A minibinder against tRNA pseudouridine synthase C

The target, from a Rhodothermales bacterium: MSKPAGMQVHRQHRGDSGPFLLQWVRDHVGFRVYPVHRLDKPTSGLMVFAATSAAAATLSEAFRERQVQKSYRAIVRGHLDGDGSIDYALGPVRDRFSTSSDEKRSAVTDYRVLQRSEVPVPVGRYQTARYSLVDLRPRTGRRHQLRRHMKHVFHPIIGDRKYGDRDHNRFVTELGFSRLALCSVELSIDSLGISRSIPMDAELSLLANELQLRSND

The starting binder, of 93 residues: MTITRKNLIRVLQRALRYAARNPRDRSLQRRAHALMLMLVRRYGRQIAAHGSRASKRLIRRLARLLRTSGPSRRVNRRLERIADELAGIPDND

Predicted structure:
């Protein structure tokens, strides 16, 4: 049974390969689907696929023209202050010794702190471990943007092996969590009447609870 | 998600050591107790299923004590003794 293009709610763990996800979706729906955006391999959550090439062109244009509003849920190290915006240009992910004309491009991420916690376990040099559950809304789509922006403001995303904090990542590994604490949860395109949201995946929700970030008595 | 017995014990011992250093901070005592209870309830049965009879007994004692008692210096000392005894049991002999 064919569905209109542009809306697919997808709760999924991410393997190490994006092609597996595309093939899995095709096998599930029984027809060819077209990728129109990507997530980093370690990022979980909501993705949209197009059912036709015409829909793929429309959706791809919406992504290029920044008509897509996205929201991510993340657990970051430390207590991030309130709401804000990170306006910090990002270059390509490259060798740090390059002196070529690798131009930085505009990158903006809005954030909102949902909860903070202080876990009563020593981590690294600190007697307690501090965390924030945050909503991240990128206005741009640069490679590793959320991960690099959170490192830039000294609140790296938990479980990030490239930009993260080694001691805190070790701690959550001891709790059984060994991936990036970042999940795509909301996508909307007003011009196309598209709006989709999903809860945080089960693994991230469990970590938030263990870190005392989801205390809803 | 799952954790090893070694990691569960390590986290419990670290929380108890921190709680012992802050005996009058009631909020911290409650948060430490809640963390330990949650971890033992969530992972204790899995760990016990693959452990010795002694290991199962100690895990059940941890769970019972955490469920039936609030945080106190006396309760924390008992939890620490049980966790230390559990740590002393070989993983696979």

The target site combined a loop segment, Pro120, Val121 and Pro122, with helices bearing Glu174, Leu175, Leu206 and Glu210. The binder met it with its N-terminus and first two helices. Below, residues numbered above 100 are the target's and the rest the binder's. All structures and binding outcomes were predicted by computer, not measured. Each variant was built on the best design so far, the incumbent.

The first variant combined Thr2Arg and Arg14Ala. Thr2 had grazed Gly176, while Arg14 lay against Val121, hydrogen-bonded to the Pro122 backbone and formed a salt bridge with Glu174. With these mutations, the predicted verdict was impaired binding. Arg2 added nothing, Ala14 only brushed the proline loop, and Met1 lost Phe177, Glu203 and Leu206. In this setting, little seemed to compensate for the lost contacts.

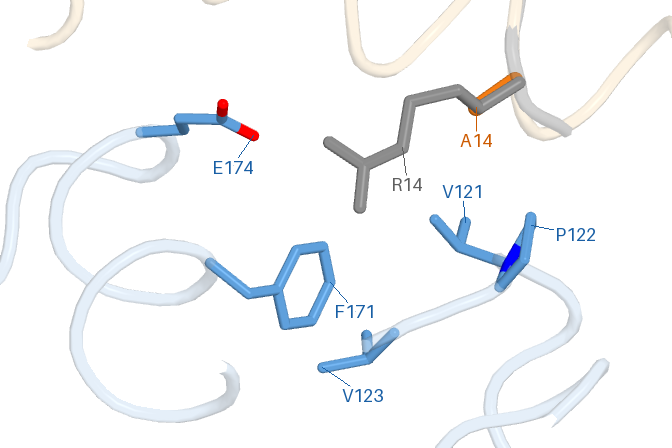
Arg14Ala near Val121, Pro122 and Glu174, with the old side chain gray, the new one orange and target residues blue. These views use one predicted model apiece and draw its polar contacts as dashes; a bond that most other predictions lack is treated as absent in the text.

Arg31Phe replaced a helix 2 residue that rested on Pro120 and made backbone hydrogen bonds with Glu118 and Gln212. The modelled result was far poorer binding, with no reliable placement of the binder. Phenylalanine's ring cannot donate hydrogen bonds and probably suited this polar edge badly.

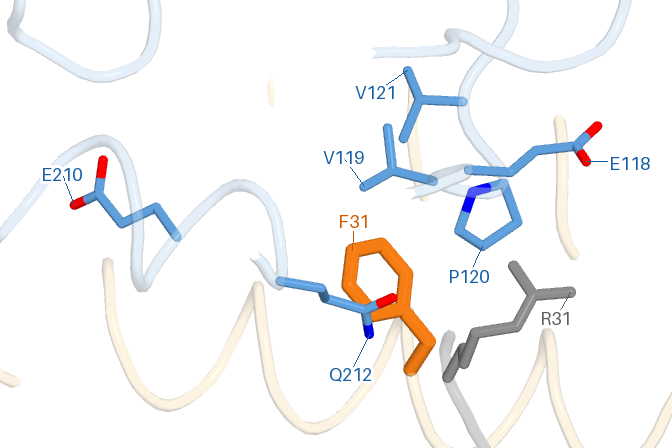
Arg31Phe near Glu118, Pro120 and Gln212.

Thr2Arg was next paired with Tyr18Val. Thr2 lay at the fringe, by Gly176, and Tyr18 of helix 1 spanned Pro120, Pro122, Gln127 and Thr128. This variant's predicted binding was stronger than the incumbent's, and both mutations were kept. Val18 sat on Pro120, Val121 and Pro122, Leu35 reached Pro120, and Arg31 gained a salt bridge to Glu118. Since Arg2 remained peripheral, a plausible reading was that shedding the tyrosine ring let both helices settle onto the loop.

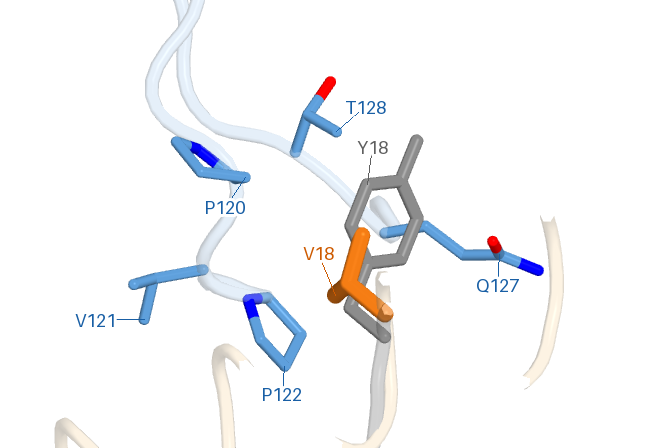
Tyr18Val beside Pro120, Val121, Pro122, Gln127 and Thr128.

Ala15Phe came with Arg42Ser. Ala15 had lightly touched Pro120 and Val121, while Arg42 lay on Leu206, hydrogen-bonded to Asn209 and paired with Glu210. Against the incumbent, computed binding was judged far worse. Phe15 contacted Val119 through Val121, but Ser42 made no lasting contact, and the Arg31 salt bridge and Tyr43's hydrogen bond to Glu210 disappeared. Crowding at the loop, the missing charge, or both could have been responsible.

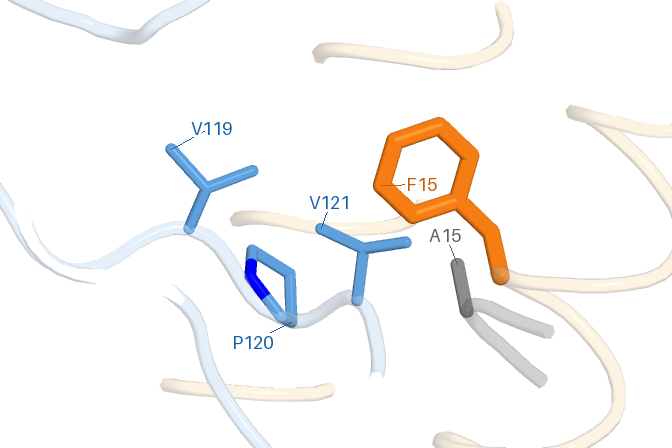
Ala15Phe beside Val119, Pro120 and Val121.

Arg14Ala returned with Met38Leu. Arg14 had bridged Val121, Pro122 and Glu174, and Met38 of helix 2 had lain against Asn209 and Glu210. With this pair, the prediction was an improvement, and both were carried forward. Ala14 rested on Pro122, Leu38 kept methionine's partners, and Arg31 settled against Glu118. The arginine at 14 was thus dispensable here. Val18 or the less flexible Leu38 may explain the contrast with the first variant, though the contacts did not settle it.

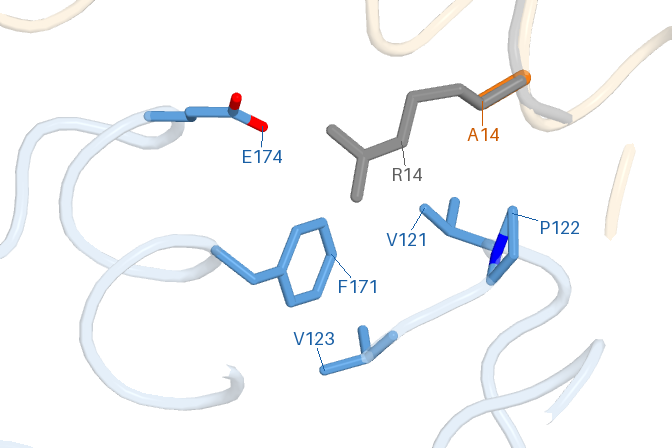
Arg14Ala near Val121, Pro122 and Glu174.

Ile3Met and Leu35Ile altered residues in contact with Leu175 and Pro120, respectively. The upshot was far poorer predicted binding, and no dependable arrangement emerged. Both mutations preserved hydrophobicity, so shape may have mattered: isoleucine branches nearer the backbone than leucine, and methionine is unbranched. Their effects could not be separated.

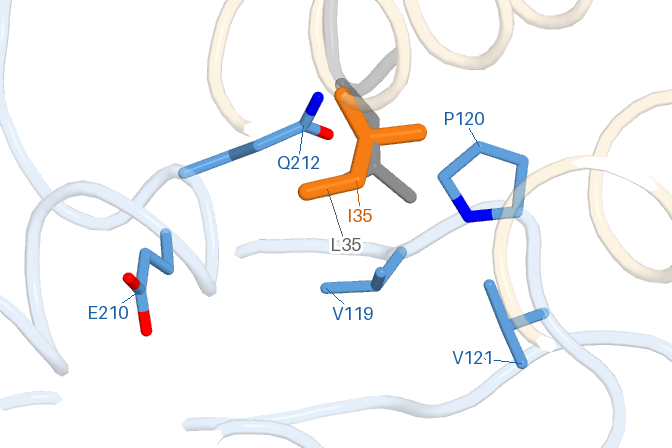
Leu35Ile near Val119, Pro120 and Val121, with the variant overlaid on the earlier design's pose.

Arg2Thr was combined with Ala32Ile. Arg2 had skimmed Leu175 and Gly176, and Ala32 of helix 2 sat on Pro120. Modelled binding proved much weaker than the incumbent's. Thr2 and Ile32 kept the same partners, and Arg21 and Arg42 gained hydrogen bonds, but Leu28 lost Pro120 and Val18 lost Pro122. The larger residue at 32 may have propped its neighbours away from the loop.

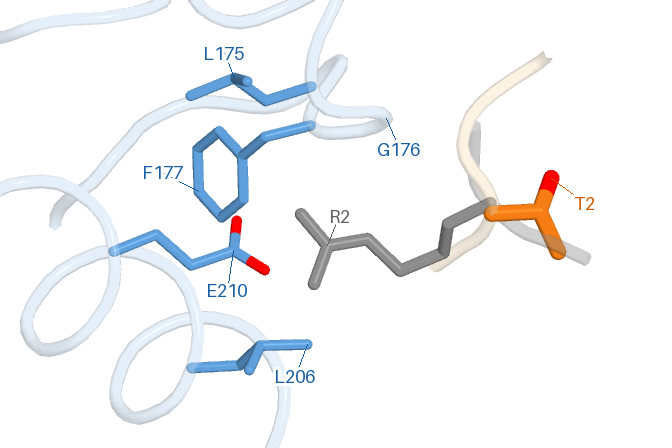
Arg2Thr near Leu175 and Gly176.

Val75Thr changed a helix 4 residue that had no sustained contact with the target. Its predicted binding was judged about equivalent, and the incumbent stayed. Thr75 also remained off the interface, which probably explained the tolerance, although Arg31 lay less closely against Glu118.

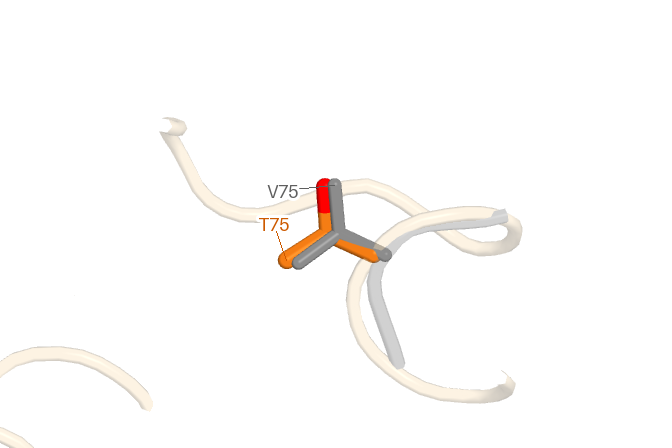
Val75Thr, with no target residue near enough to be drawn.

Ala15Leu and Leu35Arg both faced the proline loop, where Ala15 had brushed Pro120 and Val121, and Leu35 had rested on Pro120. Once they were introduced, the computed verdict was severe impairment, with no trustworthy model of the complex. Extra bulk at 15 or a charge at 35 could each have disturbed this largely nonpolar patch.

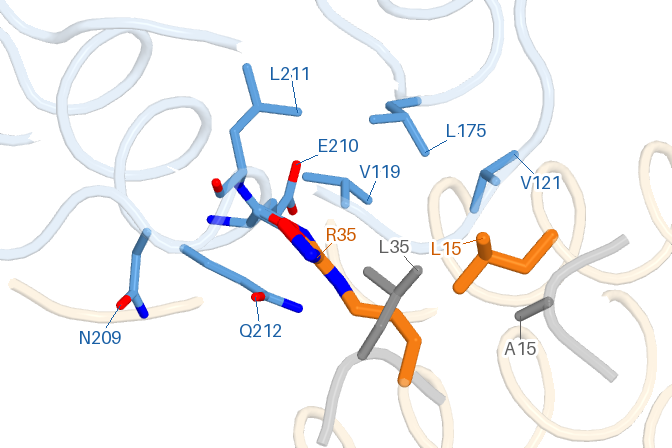
Leu35Arg and Ala15Leu near Val119, Val121, Leu175 and Glu210.

Leu35Ala and Leu38Asn replaced the leucines touching Pro120 and the Asn209–Glu210 pair, respectively. The predicted result was much poorer binding. Ala35 merely grazed Gln212, Asn38 hardly reached its former partners, and Leu39 lost Glu210. Helix 2 had probably given up too much nonpolar surface.

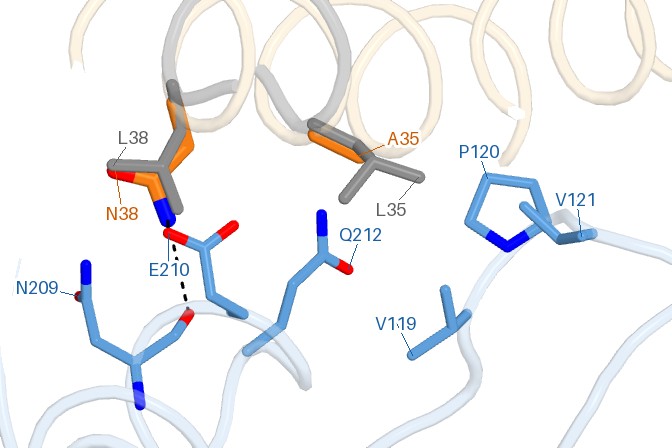
Leu38Asn and Leu35Ala near Pro120, Asn209, Glu210 and Gln212.

Val18Ile and Leu38Tyr enlarged the residue on Pro120 through Pro122 and the one against Asn209 and Glu210. This variant was expected to bind far more weakly than the incumbent. Ile18 traded Val121 for Gln127. Tyr38 reached Leu206, but Arg42 lost its bonds to Asn209 and Glu210, and Leu39 lost Leu175. The ring may have displaced these neighbours, though Ile18 could also have contributed.

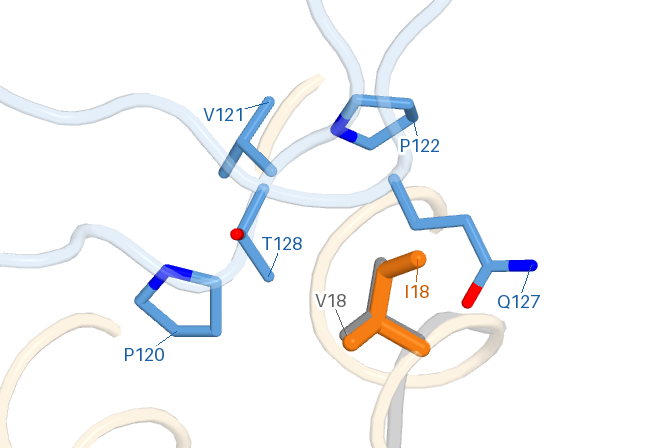
Val18Ile beside Pro120, Val121, Pro122 and Gln127.

Arg2Thr was then paired with Val18Leu, changing the light contact at Leu175 and Gly176 and the closer one along Pro120 through Pro122. Modelled binding was judged about the same, and neither mutation was kept. Thr2 stayed peripheral, Leu18 touched Pro120 and Gln127, and Ala14 lost Pro122. Both positions appeared to allow some latitude, pointing to Ala32Ile as the likelier cause of the earlier Arg2Thr variant's decline.

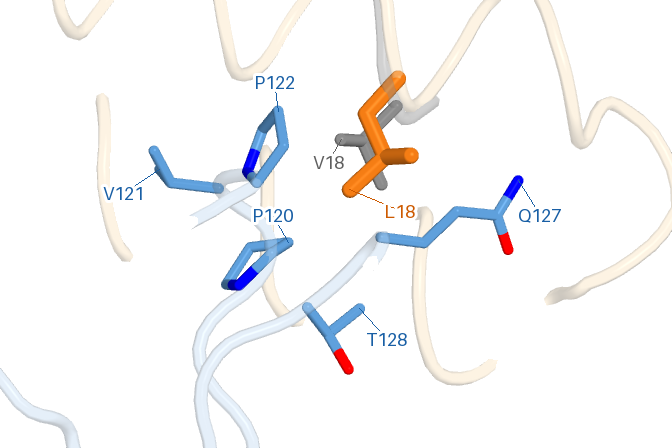
Val18Leu beside Pro120, Val121, Pro122 and Gln127.

Ala15Ser added a hydroxyl to the helix 1 residue that had only brushed Pro120 and Val121. With this single mutation, the predicted verdict was improvement, and it joined the incumbent. Ser15 hydrogen-bonded to the Pro120 backbone, and Arg42 exchanged its bond to Asn209 for one to the Leu175 backbone. Leu35 loosened from Pro120 and Leu38 from Asn209. Serine was probably small enough to fit while satisfying a backbone carbonyl.

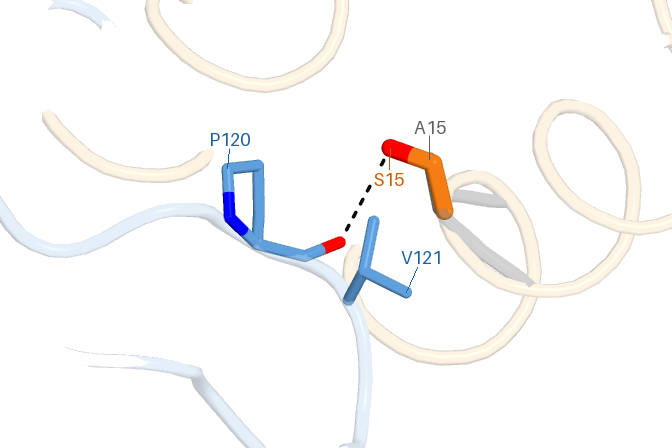
Ala15Ser beside Pro120 and Val121.

Asn7Asp altered a helix 1 residue lying against Glu174. The outcome was far poorer computed binding. Asp7 stayed in place, setting a negative charge beside the glutamate, and Met1 lost Leu207. As the two side chains are nearly identical in shape, repulsion was the likely cause.

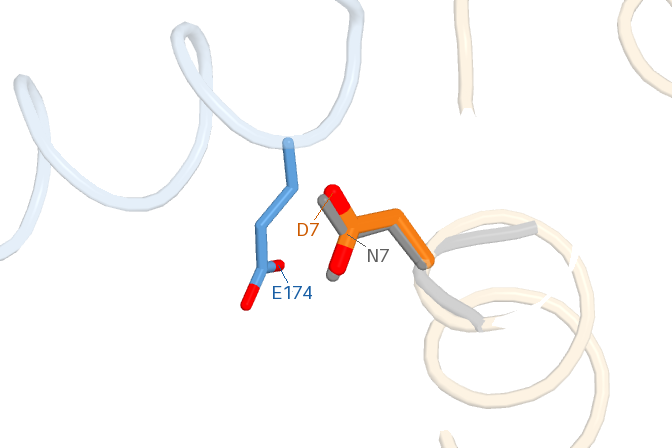
Asn7Asp beside Glu174.

Asn7Met came with Arg42Met. Asn7 had touched Glu174, while Arg42 bonded to the Leu175 backbone, lay on Leu206 and paired with Glu210. Predicted binding was much weaker than the incumbent's, and the binder could not be placed with confidence. Methionine offered neither charge nor good hydrogen bonding, which plausibly left both glutamates with poorer partners.

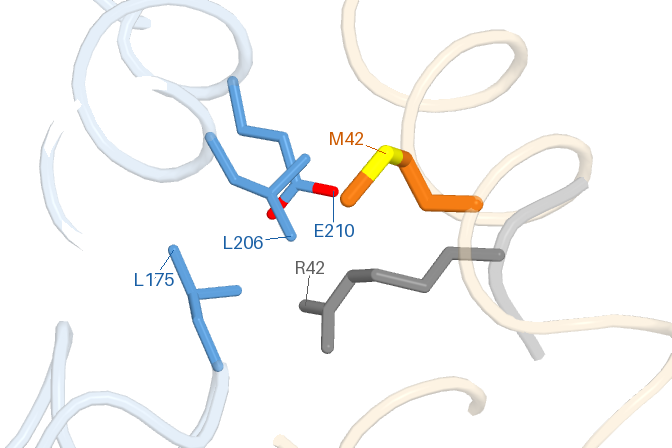
Arg42Met near Leu175, Leu206 and Glu210, with the variant overlaid on the earlier design's pose.

Ala14Arg and Ala32Ile enlarged the alanines resting on Pro122 and Pro120, respectively. Against the incumbent, modelled binding was judged far worse. Arg14 regained Val121 and its salt bridge to Glu174, and Ile32 still touched Pro120, so the contacts did not explain the decline. Ala32Ile, shared with another poor variant, was the stronger suspect, though it was never tried alone.

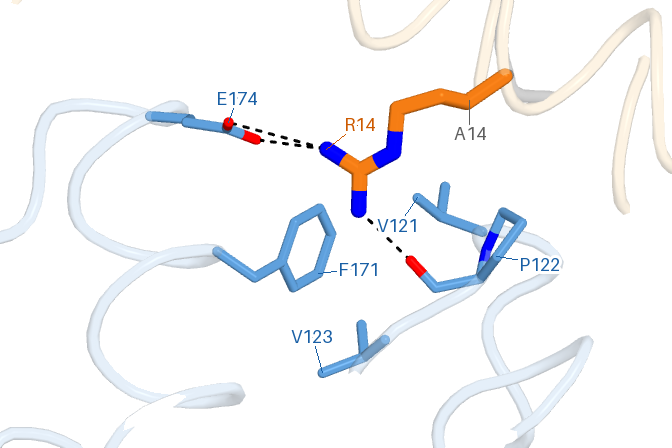
Ala14Arg near Val121, Pro122 and Glu174.

Ser15Asp was combined with Leu35His. Ser15 had hydrogen-bonded to the Pro120 backbone, and Leu35 sat loosely among Val119 through Val121, Glu210 and Gln212. With both introduced, the prediction was severe impairment, and no credible complex emerged. Charged aspartate cannot donate serine's hydrogen bond, and histidine's polar ring may have fitted leucine's space poorly.

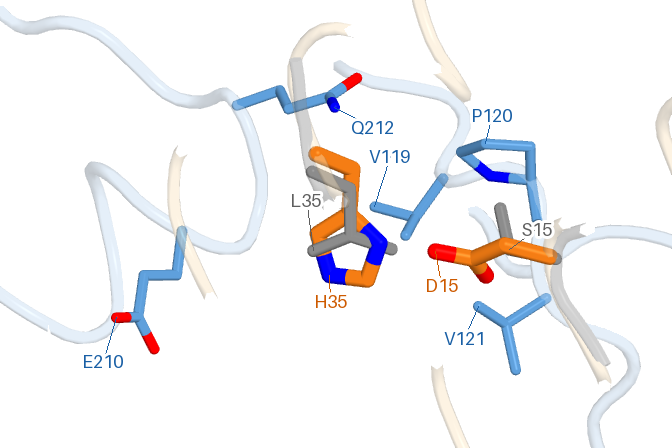
Leu35His and Ser15Asp near Pro120, Val121 and Glu210, with the variant overlaid on the earlier design's pose.

The best design carried Thr2Arg, Arg14Ala, Ala15Ser, Tyr18Val and Met38Leu. It had a confidently modelled interface and was predicted to bind far better than the starting binder.

Its sequence: MRITRKNLIRVLQASLRVAARNPRDRSLQRRAHALMLLLVRRYGRQIAAHGSRASKRLIRRLARLLRTSGPSRRVNRRLERIADELAGIPDND

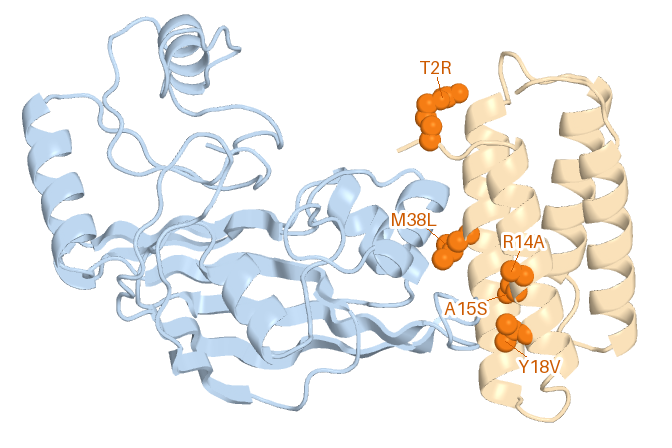
The final complex, with the target pale blue, the binder pale orange and side chains that differ from the start as orange spheres.

Along the target's proline loop, the predictions favored compact side chains: serine at binder position 15 to hydrogen-bond to the Pro120 backbone, valine or leucine at 18, and alanine at 32, with Leu28 alongside. Alanine sufficed at 14 in the later designs. Every variant with a bulky or acidic residue at 15, isoleucine at 32 or a replacement for Leu35 fared much worse, although each also carried a second mutation.

Around the target's acidic residues, the predictions favored Arg31 by Glu118, Arg42 by Glu210 and neutral Asn7 by Glu174, which Arg10 also engaged. Met1, Ile3 and Leu39 covered the nonpolar surface around Leu175 and Leu206, and leucine suited position 38, where variants with asparagine or tyrosine did poorly. Positions 2 and 75 appeared to matter little. The clearest things to avoid, each shown by a single mutation, were an aromatic ring in place of Arg31 and a negative charge at position 7, facing Glu174.